# Reshaping a Minibinder Against a DUF1488 Protein

Our target was a DUF1488 domain-containing protein, or possibly a single domain of it. The binding site spanned strands, loops and helices, and it mixed hydrophobic side chains with histidines, small polar residues and charged groups.

Target sequence: MNDEVRWRDDIASVIFPVRGHGAICAVHRGAFRTLIGAEPSPEDCLGHFRRFEAAFREAASAKIARKGISVGTSLHLTSRDVTRKLLEDHQIANGEES

Starting binder, a helical design of 83 residues: MRGLSPEEQLRLLASIVSAGRREYRRSGPRSREARKRVLRALLRALKRAGFSEDFAVDAIAAMLEDLPGFTPELLEEVVREVR

This is the structural model for those sequences.
């Protein structure tokens, strides 16, 4: 699951391939700064990605579909792209308590 | 864009936007007009590099979202003025 997730210093981003799209999704350190609320190290960014990996991957898929991004075209996620999914997950958790 | 791998696309995009990000941090606090000037230059640089306007706008928003004074509305204003 996490074997292709890594930090790239040259682009200051966590990158992961998007399965079935033939391209790379990047999440810039600035998005992690917004999501975490502090100046994150590369390890902080990777840790946050791994903790919320499903939200990042689903956000990428949703963005590709919404924007009609062509196969083979790489993309970025904003903190808003991810926050929408995190908020949905939080609301489901609150609403699903039995 | 032509002949660039997905990884090369990200590197080119990131190099251009990183420079714009540095300029935004340097001059943007001075005024709203300074922020718009940086965004305008950045948008034009990305278009000259071959990125579509929609892709460029998305990338700018994604990579500058955490900077003081940046809003999607400010970027939209710049886009309308460039068109």

In the starting model, the binder's first helix lay against target Ile11, Ile24 and Ser74, while its third helix ran past target His76 toward Ser79. Every structure and outcome here came from computation, and none was measured at the bench. At each step, a script made replacements in the best design so far, which we will call the template.

## Step 1: Q9S

Consider Q9S, which worsened predicted binding. Gln9, in the binder's first helix, had only grazed the target loop of Gly72, Thr73 and Ser74. With serine, the binder could not be placed reliably. Perhaps the shorter side chain could not reach that loop, though such faint contacts explained little.

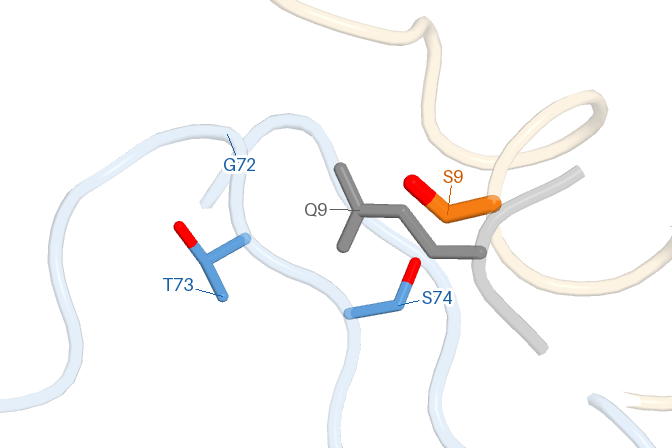
Q9S beside target Gly72, Thr73 and Ser74, with the old side chain in gray, the new one in orange and target residues in blue. Throughout, dashed lines are the polar contacts of just the one model drawn; the text follows the consensus of the predictions, so the two can differ.

## Step 2: Q9Y

The modeled complex suggested that Q9Y loosened binding relative to the template. Tyrosine had plenty of reach, yet it too left the binding mode uncertain. A rigid ring may have suited the target loop less well than a flexible amide, and Gln9 stayed.

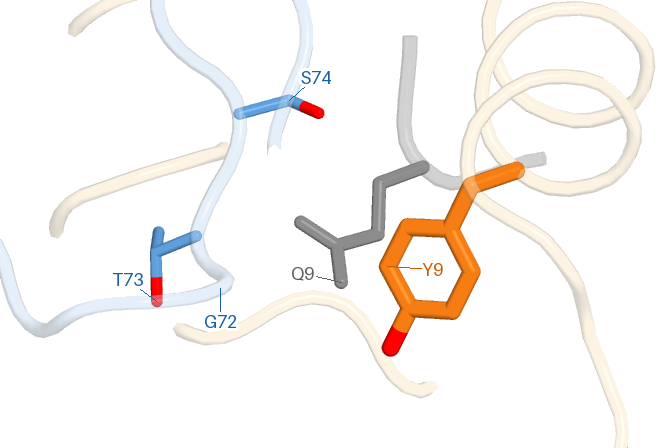
Q9Y near target Gly72, Thr73 and Ser74.

## Step 3: R21H and D58E

The variant with R21H and D58E was expected to bind more weakly than the template. Binder Arg21 had rested against target His28, and binder Asp58 had formed a salt bridge with target Lys63. Glutamate kept the charge but added length, while histidine shortened the reach at position 21. No dependable complex emerged, and either replacement could have been responsible.

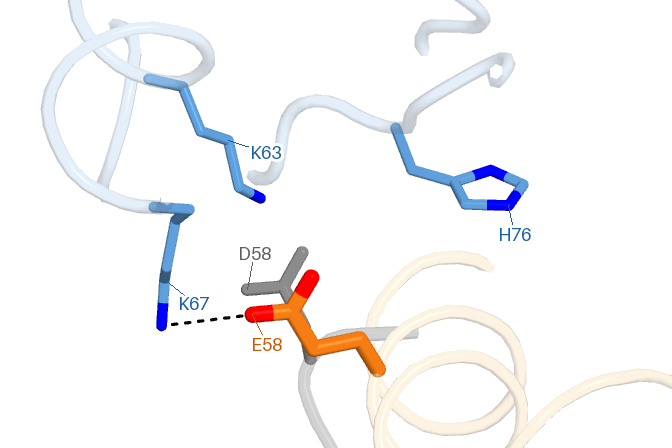
D58E with target Lys63, Lys67 and His76.

## Step 4: E7R

Now take E7R, which lowered predicted affinity. Binder Glu7 had made salt bridges with target Arg6 and Arg8 and touched target Ile24. Arginine put a positive charge beside positive neighbors, so repulsion was a plausible reason why the model found no clear fit.

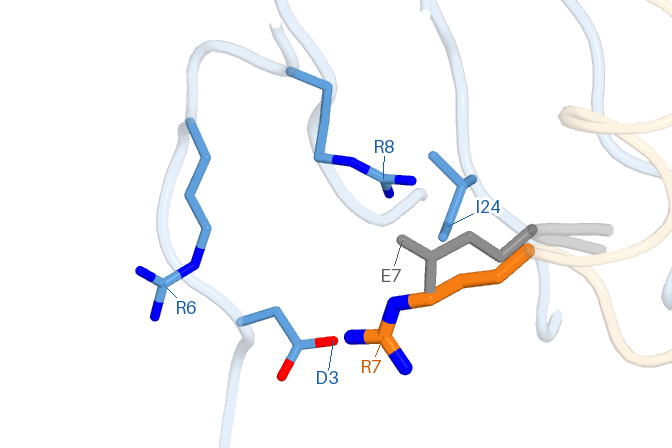
E7R among target Asp3, Arg6, Arg8 and Ile24.

## Step 5: P72V

In the model, P72V left binding about where it was. Proline and valine alike, in the binder's fourth helix, only brushed target Arg80, which probably explained the indifference. Elsewhere, binder Leu10 lost its contact with target Ala26 at no evident cost. The template kept its proline.

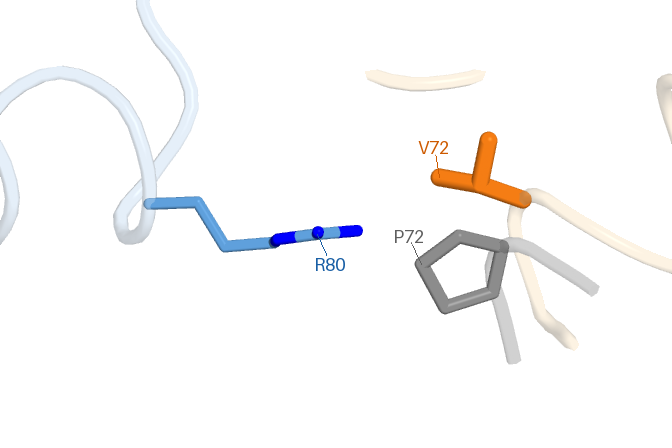
P72V next to target Arg80.

## Step 6: E7P and D58T

The variant carrying E7P and D58T was predicted to bind less well than the template. It removed the charges that had paired binder Glu7 with target Arg6 and Arg8, and binder Asp58 with target Lys63. Proline might also have disturbed the first helix. The docking became uncertain, and these effects could not be separated.

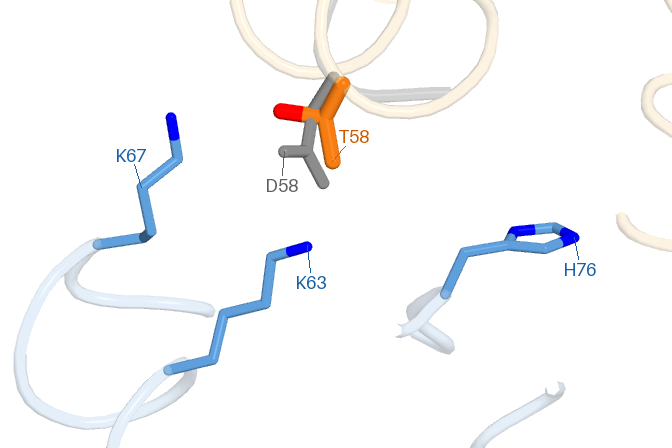
D58T laid onto the template's pose, with target Lys63, Lys67 and His76.

## Step 7: D66Y

Next came D66Y, which weakened computed binding. Asp66, in a binder loop, had nestled against target Gly30 and formed a salt bridge with target Arg33. The tyrosine variant had no settled position, presumably because a bulky neutral ring could not stand in for a compact acid.

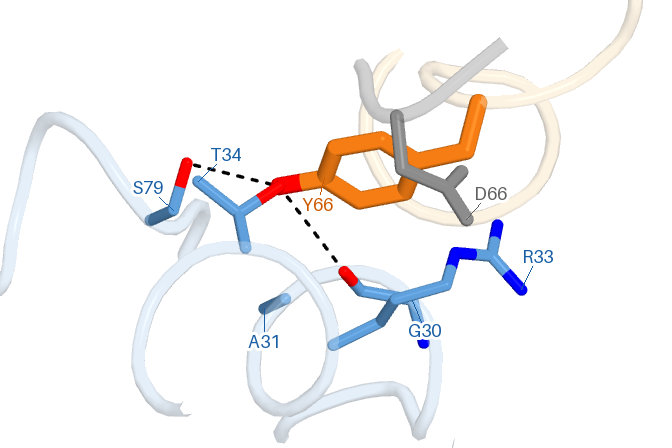
D66Y with target Gly30, Ala31, Arg33, Thr34 and Ser79.

## Step 8: A14K

The modeling indicated that A14K loosened the binder's hold. Ala14, in the first helix, had sat against target Ile11. With lysine there was no trustworthy arrangement, and a long, charged side chain may have been hard to accommodate against that hydrophobic neighbor.

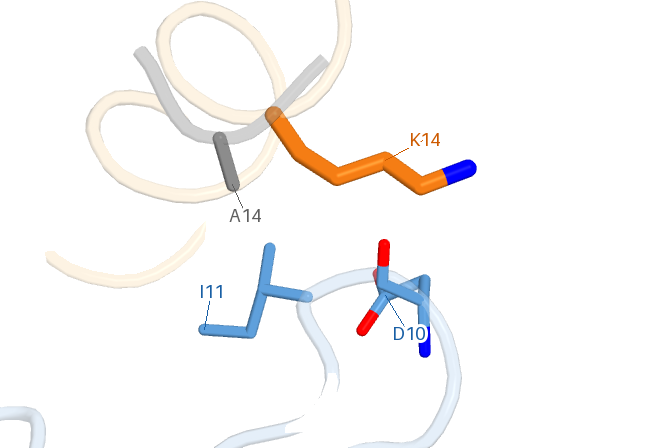
A14K beside target Asp10 and Ile11.

## Step 9: A62L and E65D

Together, A62L and E65D gave weaker expected binding than the template. In the third helix, binder Ala62 had touched target His76, while binder Glu65 had lain along target Ala31, Thr78 and Ser79, hydrogen bonding to that serine's side chain and backbone. The variant's placement was unresolved. Leucine could have crowded the histidine, or aspartate could have fallen short of the serine. The starting design remained our template.

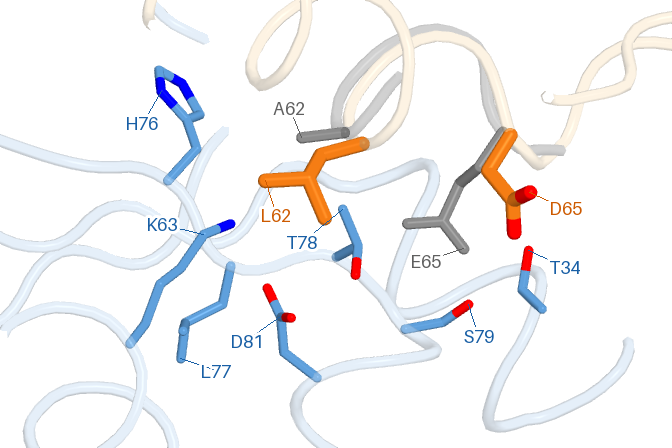
A62L and E65D laid onto the template's pose, with target residues including Thr34, His76, Thr78 and Ser79.

## Step 10: A14S

Consider A14S, which improved predicted binding. Serine preserved alanine's contact with target Ile11 and added a hydrogen bond to the backbone of target Asp10. Set beside the lysine result, this suggested room for polarity on a small side chain. The A14S design became the template.

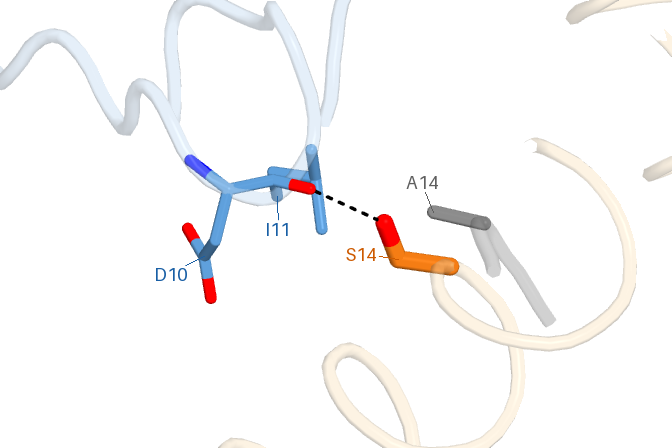
A14S beside target Asp10 and Ile11.

## Step 11: Q9M

The modeled complex suggested that Q9M greatly loosened binding. In the new template, binder Gln9 hydrogen bonded to the backbone of target Gly72 and Ser74. Methionine offered similar length without the amide and yielded no convincing complex. Since serine and tyrosine had also lost ground, the likely requirement was an amide at glutamine's reach.

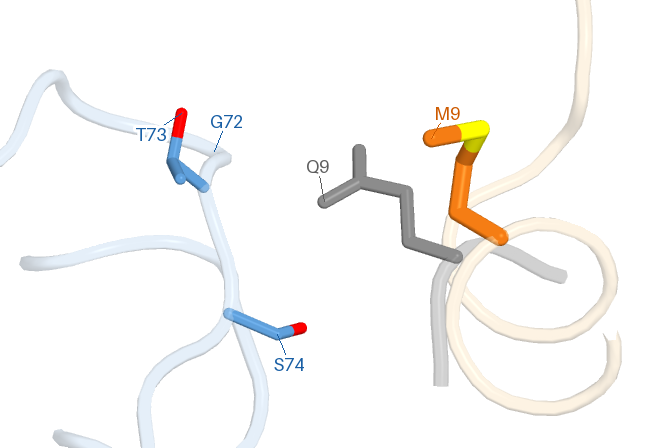
Q9M laid onto the template's pose, near target Gly72, Thr73 and Ser74.

## Step 12: E7K and L39A

The variant with E7K and L39A was expected to bind far more weakly than the template. Lysine replaced the acid that had paired with target Arg8, echoing the earlier charge reversal. Binder Leu39, in the second helix, had no consistent target contact, but trimming it might have unsettled the binder's own fold. The model could not position this variant securely, and neither replacement could be blamed alone.

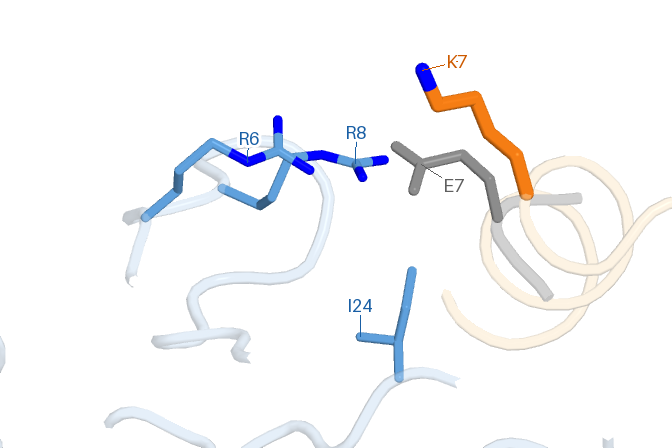
E7K laid onto the template's pose, with target Arg6, Arg8 and Ile24.

## Step 13: P6M

Then came P6M, which sharply worsened predicted binding. Binder Pro6 had fitted against target Ala23 and Ile24, with its backbone hydrogen bonded to target Ser74. Methionine left the docking in doubt. Proline's compact ring may have both suited that surface and held the nearby backbone in place.

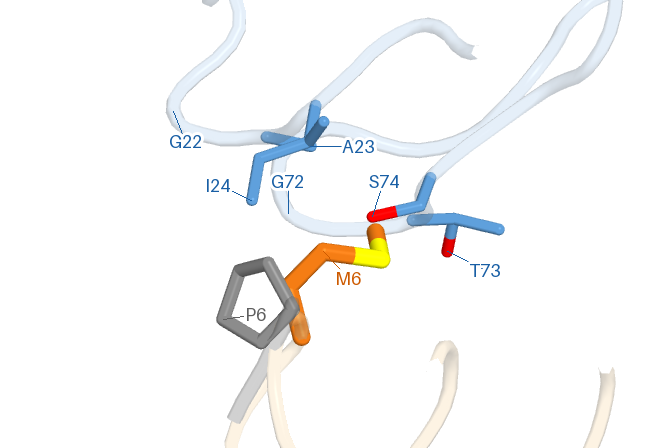
P6M laid onto the template's pose, with target residues including Ala23, Ile24 and Ser74.

## Step 14: M63E

According to the model, M63E weakened binding relative to the template. Met63, in the binder's third helix, had leaned on target His28 and His76. Glutamate produced no well-defined complex, perhaps because a carboxylate was costly to shield from water between those rings.

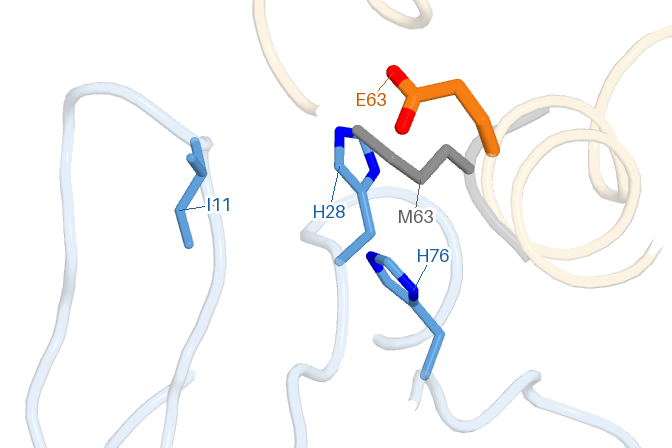
M63E among target Ile11, His28 and His76.

## Step 15: E7H and M63Y

The variant with E7H and M63Y was predicted to bind more strongly than the template. At binder position 7, the salt bridge to target Arg8 became a hydrogen bond, something a largely neutral histidine could offer without the repulsion expected of arginine or lysine. Binder Tyr63 kept the contact with target His28 but gave up His76, and binder Pro72 settled against target Arg80. Neither replacement was tested alone, so the gain belonged to the pair. Both joined A14S in the template.

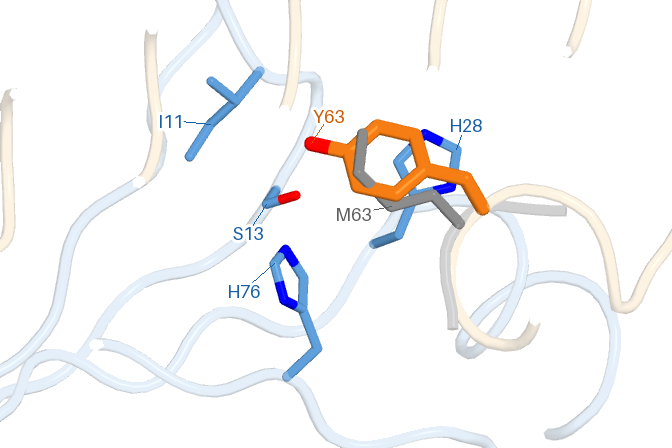
M63Y with target Ile11, Ser13, His28 and His76.

## Step 16: Y63E

Now consider Y63E, which reduced computed affinity. Glutamate still touched target His28, as tyrosine had, but binder Glu65 lost a hydrogen bond to target Thr34. An acid had now fared worse than both methionine and tyrosine here, suggesting a preference for a large, uncharged side chain. Tyr63 stayed.

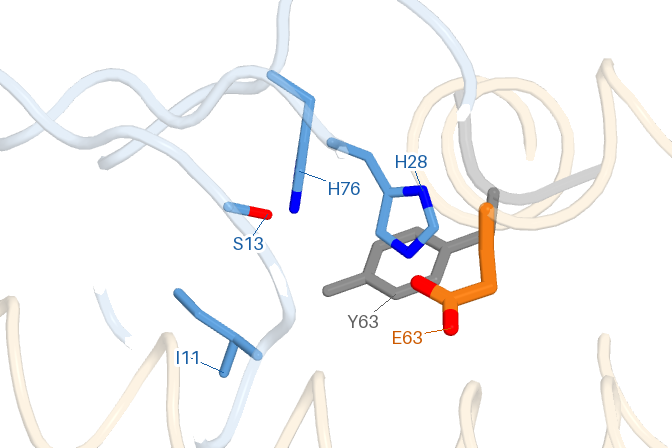
Y63E with target Ile11, Ser13, His28 and His76.

## Step 17: L13A

The modeled complex suggested that L13A greatly tightened binding. Binder Leu13 had pressed against target His76, whereas alanine hardly reached it. Meanwhile, binder Ala59 gained a contact with that same histidine. One reading was that removing bulk from the first helix let the histidine sit more snugly against the third. This replacement was kept.

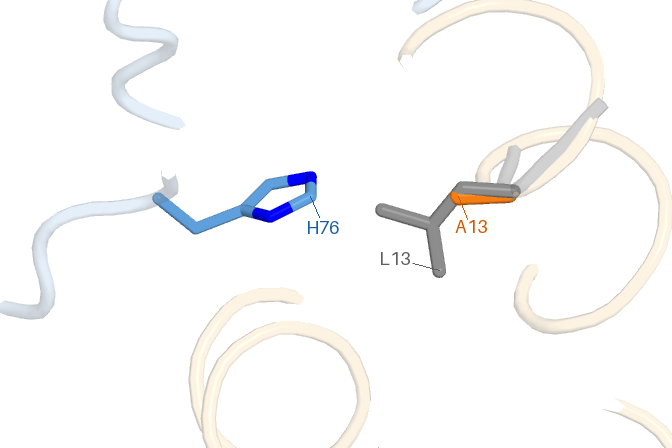
L13A next to target His76.

## What this target wanted from a binder

The best design carried E7H, L13A, A14S and M63Y. Its interface was modeled with confidence, and its predicted binding was far better than that of the starting design.

Final sequence: MRGLSPHEQLRLASSIVSAGRREYRRSGPRSREARKRVLRALLRALKRAGFSEDFAVDAIAAYLEDLPGFTPELLEEVVREVR

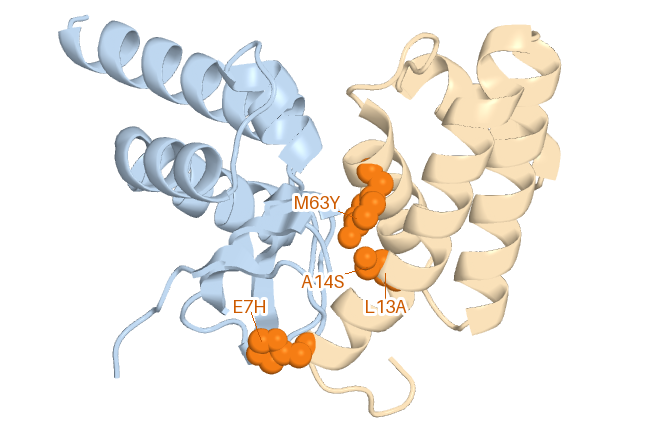
The whole final complex, with the target in pale blue, the binder in pale orange and side chains that differ from the start as orange spheres.

Along the binder's first helix, the predictions favored Pro6 against target Ala23 and Ile24, and the Gln9 amide against the backbone of target Gly72 and Ser74. Binder Leu10, never varied, supplied hydrophobic contact with target Ile11, Ile24 and Ala26. Positions 13 and 14 did best with small side chains, alanine and serine respectively, although the serine's hydrogen bond was absent from the final model. Position 7 suited a partner for target Arg8, either glutamate or, alongside Tyr63, histidine.

Along the third helix and the following loop, the favored design set Phe55, Ala59 and Ala62 around target His76. Its large, neutral Tyr63 lay on target His28 and hydrogen bonded to the backbone of target Ile11. Binder acids flanked this patch: Asp58 met target Lys63 and Lys67, Glu65 met target Thr34 and Ser79, and Asp66 met target Arg33. From the fourth helix, Pro72 and Glu73 engaged target Arg80.

The predictions disfavored replacing binder Pro6 with methionine, losing the Gln9 amide, placing a positive charge at position 7 or 14, putting glutamate at 63, or trading Asp66 for tyrosine. The case for keeping Asp58, Ala62 and Glu65 was less direct, because they were only ever changed in paired replacements.